# Refining a minibinder against a Gemmatimonadota four-helix bundle

The target was a four-helix bundle protein from Gemmatimonadota, or possibly one domain of it: MYTAAYYGVRSPNLICAVSLPMASYERFAAWKLSYDLALKVYDATDSFPSSELYGLTSQIRRAAFSVAANIAEGAAKRGRREFRRYLDIALGSITEVEVALRLARDRRYLTHEAWEQLERLRNHAGAVTWRLYQAVR

The starting binder had 92 residues: SEEEEKREVREIYKSLFPDDEGFAGVPEPGATPEEAEAIFKDVLEVADAEQLEKLEANYKKLIEVLSEKKYPYSLKLFRRQLELVQEAKRRQ

Folding the sequences together gives this model.
Amino acid sequence: MYTAAYYGVRSPNLICAVSLPMASYERFAAWKLSYDLALKVYDATDSFPSSELYGLTSQIRRAAFSVAANIAEGAAKRGRREFRRYLDIALGSITEVEVALRLARDRRYLTHEAWEQLERLRNHAGAVTWRLYQAVR
Amino acid sequence: SEEEEKREVREIYKSLFPDDEGFAGVPEPGATPEEAEAIFKDVLEVADAEQLEKLEANYKKLIEVLSEKKYPYSLKLFRRQLELVQEAKRRQ
């Protein structure tokens, strides 16, 4: 059984009373990779056709942001059960990004190289998030 | 090769700790050292004291077994991961 161990050793004399640790989610690689994925999805979708603005563009951006947001929300909760629940939601959103990236490639909105780079990052974020999910039992 | 070594080490781990299916730290095939460390650090962020004791004991045993069989890439990885476990224990 795992608990979030964000709380580091405090310095008793200098900053511990007035300096808070970084946000709990910022310590997780799963969050960092998912946030980077979201940034790159926003960048890559800037060139999608305007006809997709409220279609695929909106859908993939929402899904990518949802991954990072759910990891962060889960990390803020006070229980392994709740953290695990949010990680499960994040994993679903990672799958949604995979499907959306595949569609974008097949519609030729992404070059194969651009798709490969995004899919590699998505897979990496997914692998780290999945292992974290397994560890929070 | 490095990938063959990882596959062999995963099988050794399963043999040594058959009840530990969801363990962290042993990399998936194709994972880079950076990815493996990132995954392991996240696991340590959520581990409690009992889980850290188990991880430490398992990694000490694993390193011992692997030291008898020339696994240079895996030994470097698991020695690093053991250091991280011991650090996490001190922070609790």

The site centred on the target's helix from Asn123 to Ala135 and the following Val136 and Arg137, together with Arg27 to Ala30, Arg80 and Phe83. It offered a hydrophobic patch bordered by arginines.

The binder's second helix lay across this surface. Its Glu35 met target His124, Ile39 met Val128 and Arg131, and Val43 met Ala135. Binder Asp42 hydrogen-bonded to the target's backbone, Glu45 paired with Arg27, and Val46 sat among hydrophobic side chains. From a binder loop, Val26 and Glu28 reached Arg131.

All structures and binding effects described here were computed, not measured. Each design was made from the best design so far and compared with it; every mutated residue belongs to the binder.

## 1. Phe23 to Leu and Asp42 to His

This design ranked far lower than the start and was dropped. Loop residue Phe23 had only grazed target Arg131, whereas Asp42 had rested against Phe28 and Ala29 and hydrogen-bonded to the backbone of Ala29 and Ala30. The variant could not be placed reliably on the target. A carboxylate suits backbone NH groups, so losing Asp42 was the likelier cause, though the mutations were not separated.

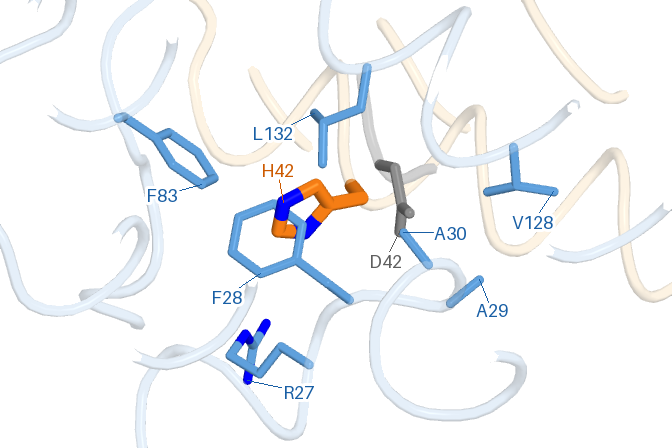
Asp42 to His, overlaid on the earlier pose near Phe28, Ala29 and Ala30, with the old side chain gray, the new one orange and target residues blue. Each close-up shows one of several predicted models, with close polar atoms joined by dashes; a bond that most other predictions lack is treated as absent in the text.

## 2. Glu28 to Arg and Ala36 to Met

The pair was predicted to bind more tightly and was carried forward. Glu28 gave up its salt bridge with target Arg131, and Arg28 merely brushed Ala127. Position 36, in the second helix, had no persistent target contact with either side chain.

The binder shifted, bringing Val46 against target Ala135 but also Arg10 near the like-charged Arg131. The new pose may have fitted better overall, but neither mutation could be credited alone.

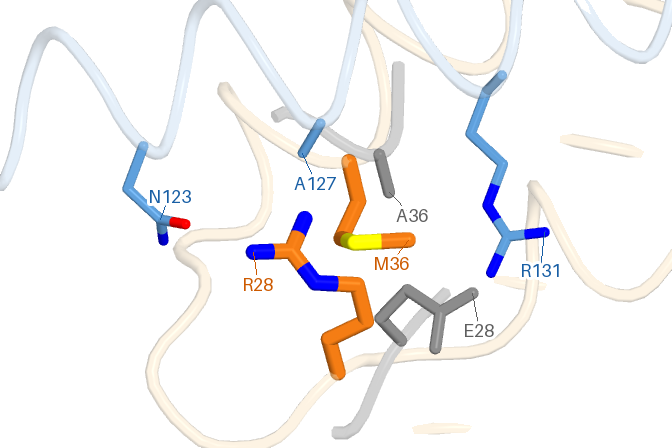
Glu28 to Arg and Ala36 to Met, with target Asn123, Ala127 and Arg131.

## 3. Arg28 to Met and Glu45 to Arg

These mutations ranked lower than design 2. Glu45 had formed a salt bridge with target Arg27 and touched Phe28; Arg45 instead put two positive charges together. Binder Asp42 also lost its contact with Ala29 and its hydrogen bond to Ala30. Met28 settled against target Arg131, and binder residues 23 and 24 gained backbone hydrogen bonds to it, but this apparently did not offset the charge reversal.

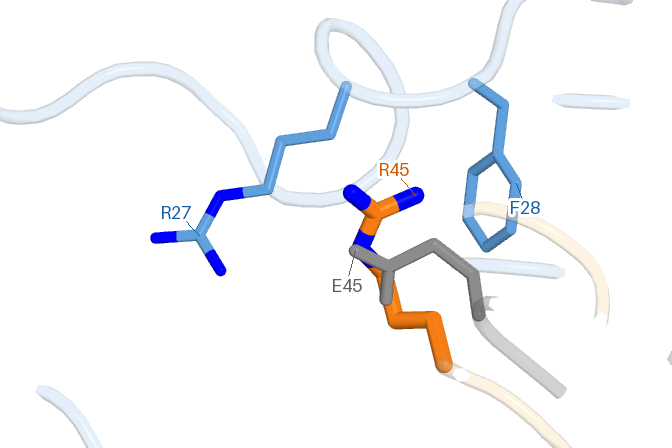
Glu45 to Arg, with target Arg27 and Phe28.

## 4. Glu21 to Trp and Ile39 to Val

Predicted binding was weaker than for design 2. In the loop, Glu21 had paired with target Arg137, and Trp21 traded that salt bridge for contact with Ala135. Val39 kept the isoleucine's contacts with Val128 and Arg131. The lost charge pair was the more visible cost, although the shorter side chain at 39 may have contributed.

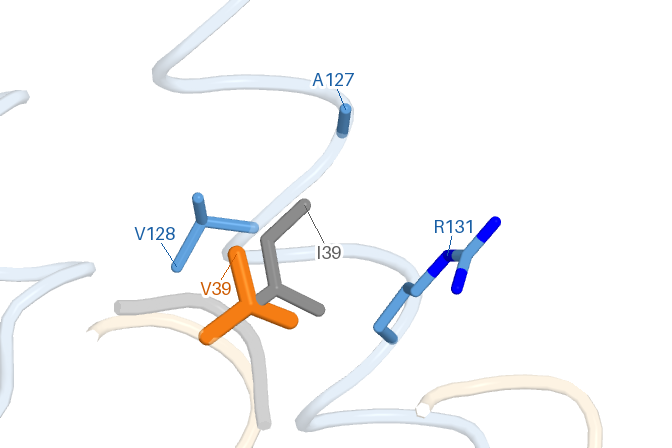
Ile39 to Val, with target Ala127, Val128 and Arg131.

## 5. Asp42 to Tyr and Val43 to Trp

The design ranked far below design 2, and no dependable binding pose emerged. Asp42 had bonded to the target's backbone, while Val43 had lain against Arg131 and Ala135. Two large aromatic rings probably could not fit where the helix ran so close to the target, and tyrosine also lacked the carboxylate.

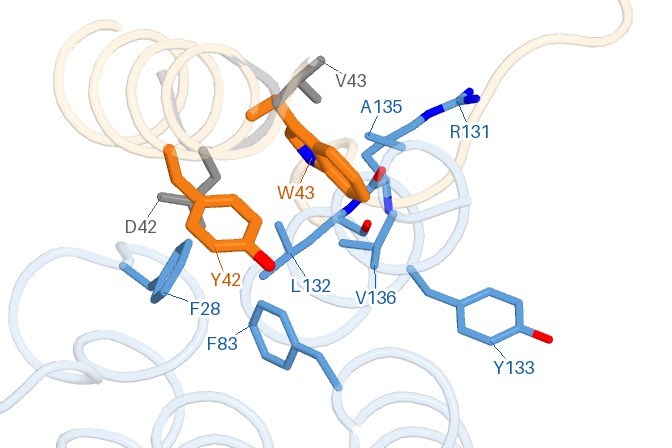
Asp42 to Tyr and Val43 to Trp, overlaid on the earlier pose near target Phe28, Arg131, Leu132 and Ala135.

## 6. Ala24 to Gly and Asp42 to Glu

This combination was predicted to bind much more weakly than design 2. Ala24 had touched target Arg131, and glycine removed its methyl group and may have loosened the loop. Glutamate kept the charge of Asp42 but added a methylene, possibly overshooting the backbone of Ala29 and Ala30. The complex was too uncertain to show new contacts.

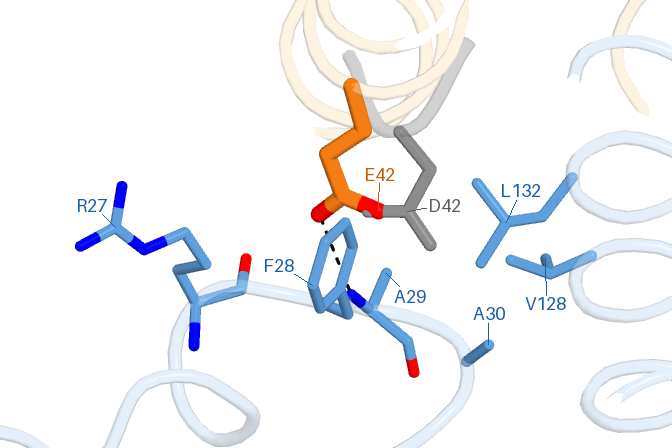
Asp42 to Glu, with target Phe28, Ala29 and Ala30.

## 7. Glu21 to Asp and Asp42 to Glu

Exchanging these acids ranked far lower than design 2, again without a trustworthy pose. The shorter Asp21 might not have reached target Arg137. Yet design 4 had lost that salt bridge and still docked, which pointed to Glu42 and suggested that length mattered there as well as charge.

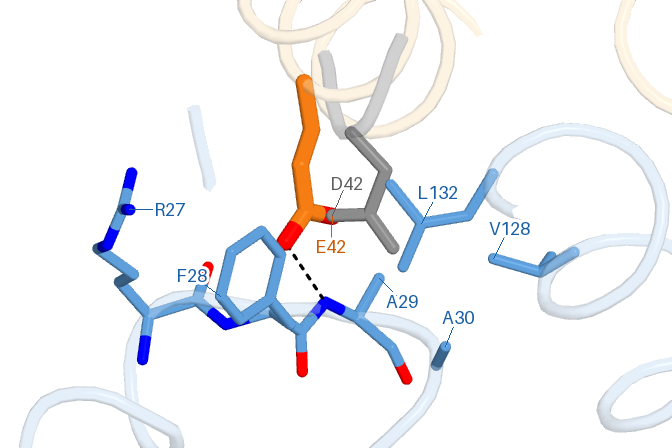
Asp42 to Glu, with target Arg27, Phe28, Ala29 and Ala30.

## 8. Val46 to Leu

This single mutation ranked lower than design 2. Val46 had nestled among target Phe28, Leu132, Ala135 and Val136, with a backbone hydrogen bond to Arg80. Leucine kept those hydrophobic partners and added Phe83, but the hydrogen bond disappeared. Binder Val43 lost contact with Ala135, and Gln51 lost its hydrogen bond to that residue's backbone. The larger side chain seemed to prop the helix away from the target.

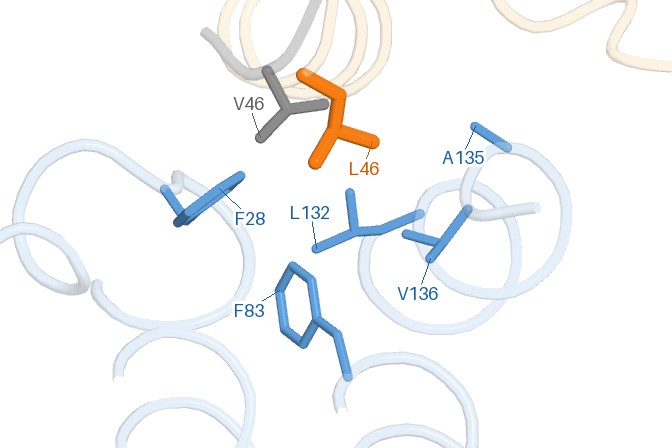
Val46 to Leu, with the old binder overlaid on the new pose near target Phe28, Phe83, Leu132, Ala135 and Val136.

## 9. Ile39 to Leu and Asp42 to Met

Modelled binding was much weaker than for design 2, and the binder's position was unresolved. Leucine changed the branching of a side chain that had touched target Val128 and Arg131. Methionine could not reproduce the carboxylate's hydrogen bonds to Ala29 and Ala30, which was probably the greater loss.

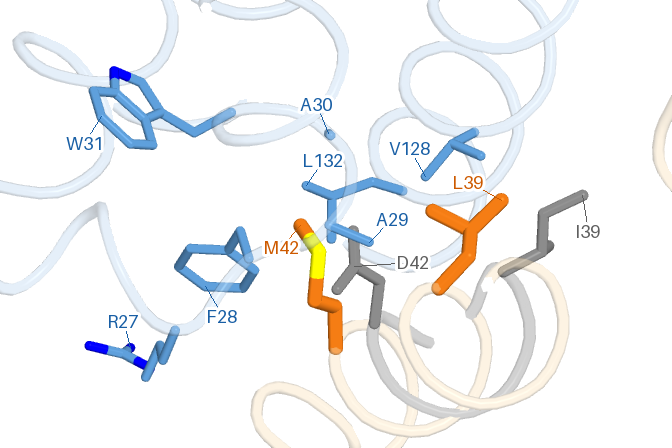
Ile39 to Leu and Asp42 to Met, overlaid on the earlier pose near target Ala29, Ala30 and Val128.

## 10. Ala24 to Arg and Asp42 to Glu

This design also ranked far below design 2 and gave no reliable complex. Arg24 put a positive charge where alanine had touched target Arg131, a possible source of repulsion. Still, Glu42 had now fared alike with three different partner mutations, strengthening the inference that the target's backbone favored the shorter aspartate.

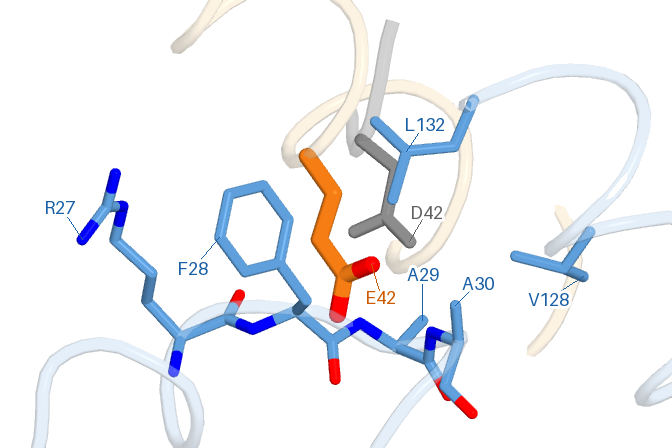
Asp42 to Glu, overlaid on the earlier pose near target Phe28, Ala29 and Ala30.

## 11. Glu21 to Trp and Phe23 to Trp

The two loop tryptophans were predicted to bind far more weakly than design 2. The salt bridge from Glu21 to target Arg137 vanished, and both rings only skimmed Arg131, as Phe23 had. Binder Arg10 no longer sat close to Arg131, but any relief was evidently outweighed. These contacts did not fully explain so large a drop.

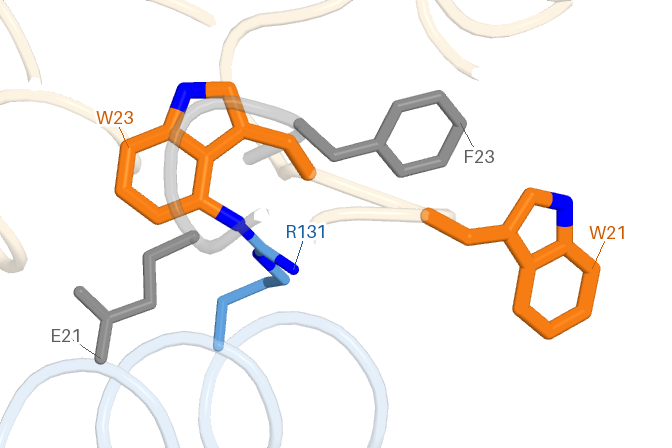
Glu21 to Trp and Phe23 to Trp, with the old binder overlaid on the new pose near target Arg131.

## 12. Phe40 to Leu

This mutation ranked higher than design 2 and became the best design so far. Neither side chain at this second-helix position touched the target consistently. Elsewhere, binder Asp48 and Glu50 gained salt bridges with target Arg137, and Arg10 was no longer near Arg131. The effect was probably indirect, with the smaller residue letting the binder settle into a better arrangement of charges.

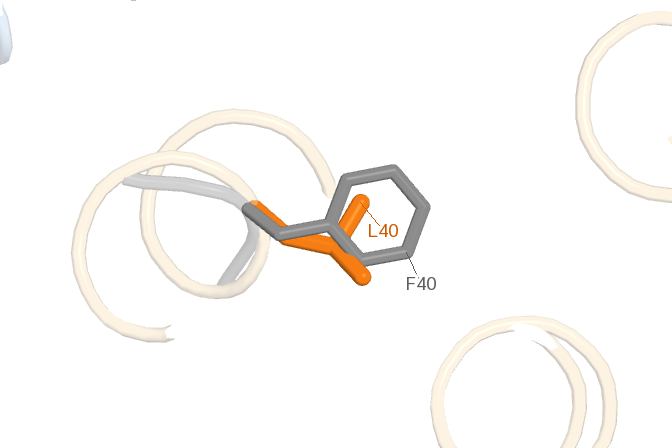
Phe40 to Leu, with no target residue close enough to be drawn.

## 13. Asp48 to Tyr and Glu50 to Leu

Predicted binding fell below that of design 12. Both acids, one in a loop and one in the third helix, had paired with target Arg137. Tyr48 instead lay against Arg80 and hydrogen-bonded to it, while Leu50 found no lasting partner. Binder Glu35 also lost a salt bridge with Arg120, Asp42 its contact with Val128, and Val43 its contact with Arg131. The tyrosine's gains apparently could not cover these losses.

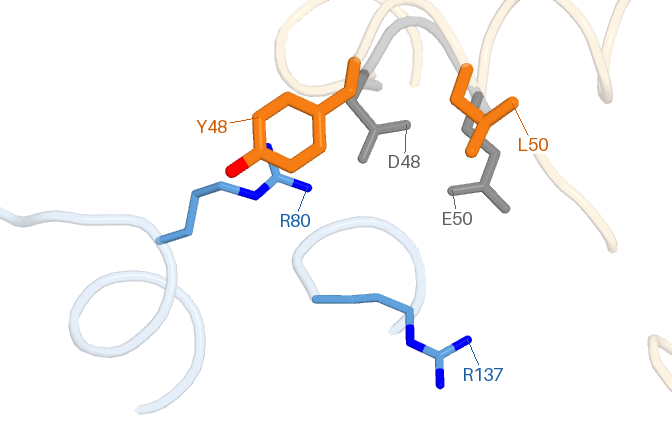
Asp48 to Tyr and Glu50 to Leu, with target Arg80 and Arg137.

## 14. Thr32 to Asp and Val43 to Asp

The added acids ranked lower than design 12. Loop residue Thr32 had glanced off target Arg120, and Asp32 made no regular contact. Asp43 formed a salt bridge with Arg131 but gave up the valine's contact with Ala135. The binder's Glu35 and Asp48 lost their salt bridges, and Asp42 left Val128. A nearby arginine was seemingly not enough to make this partly hydrophobic spot suit a charge.

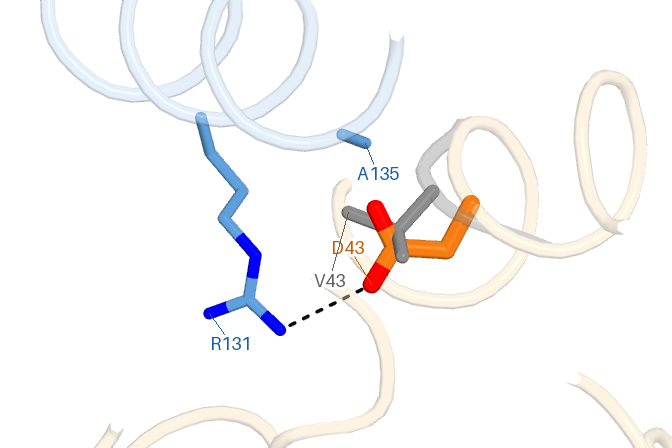
Val43 to Asp, with target Arg131 and Ala135.

## 15. Glu37 to Ile and Ile39 to Ser

This pair was predicted to bind more tightly than design 12 and was kept. Ile39 had touched target Ala127, Val128 and Arg131; Ser39 stayed against Val128 and hydrogen-bonded to Arg131. Position 37 had no sustained target contact before or after. The gain came even though binder Glu35 lost its salt bridge with Arg120 and Asp42 its contact with Val128.

The hydroxyl may have offered Arg131 something that valine and leucine could not, although an indirect contribution from Ile37 remained possible.

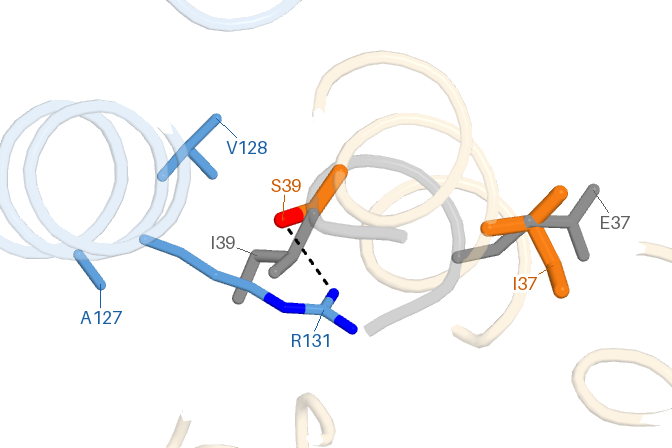
Glu37 to Ile and Ile39 to Ser, with target Ala127, Val128 and Arg131.

## 16. Val46 to Glu

The mutation ranked far lower than design 15 and left no credible pose. Val46 had touched target Leu132, Ala135 and Val136 while its backbone bonded to Arg80. Glutamate was both longer and charged, and burying it in that hydrophobic pocket was probably costly despite the neighbouring arginine.

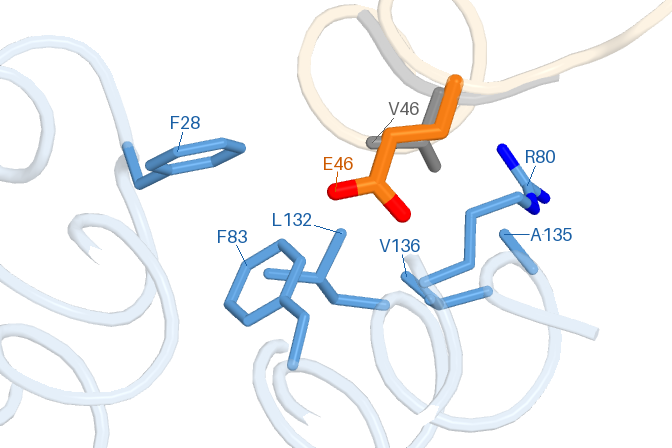
Val46 to Glu, overlaid on the earlier pose near target Arg80, Leu132, Ala135 and Val136.

## What the predictions favor

Design 15 was the best overall, ranking far higher than the start, with a confidently predicted interface. It carried Glu28 to Arg, Ala36 to Met, Glu37 to Ile, Ile39 to Ser and Phe40 to Leu.

Its sequence was: SEEEEKREVREIYKSLFPDDEGFAGVPRPGATPEEMIASLKDVLEVADAEQLEKLEANYKKLIEVLSEKKYPYSLKLFRRQLELVQEAKRRQ

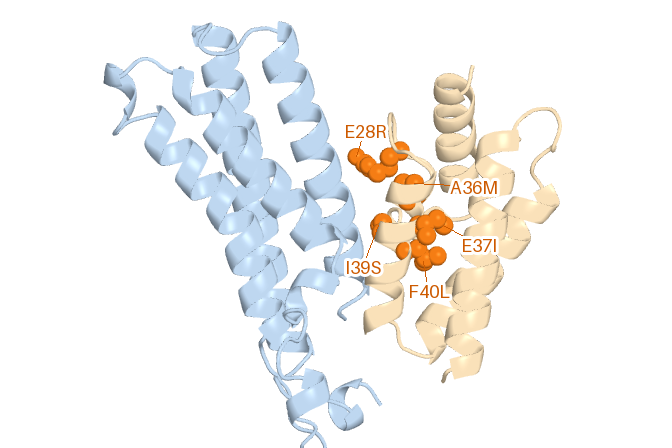
The whole final complex, with the target pale blue, the binder pale orange and side chains that differ from the start as orange spheres.

The predictions favored a helix with compact side chains facing the target. Binder position 42 suited aspartate, bonded to the backbone of Ala29 and Ala30; every design that replaced it ranked far lower, though each carried a second mutation. Valine suited position 46 in the hydrophobic pocket, and apparently position 43 against Ala135. An acid at 45 complemented Arg27.

Target Arg131 was a hub, hydrogen-bonding to binder Ser39, Tyr59 and the backbone of Phe23 and Ala24, and touching Val43 and, in the final model, Leu40. Binder Arg28, Glu35 and Gln51 completed the interface at Ala127, His124 and Ala135. Designs that removed acids facing Arg137 ranked lower, although those salt bridges were not among the final model's main contacts.

The predictions argued against replacing Asp42 even with glutamate, adding bulk or charge at 43 or 46, placing a positive charge opposite Arg27, and introducing tryptophans into the loop at 21 and 23.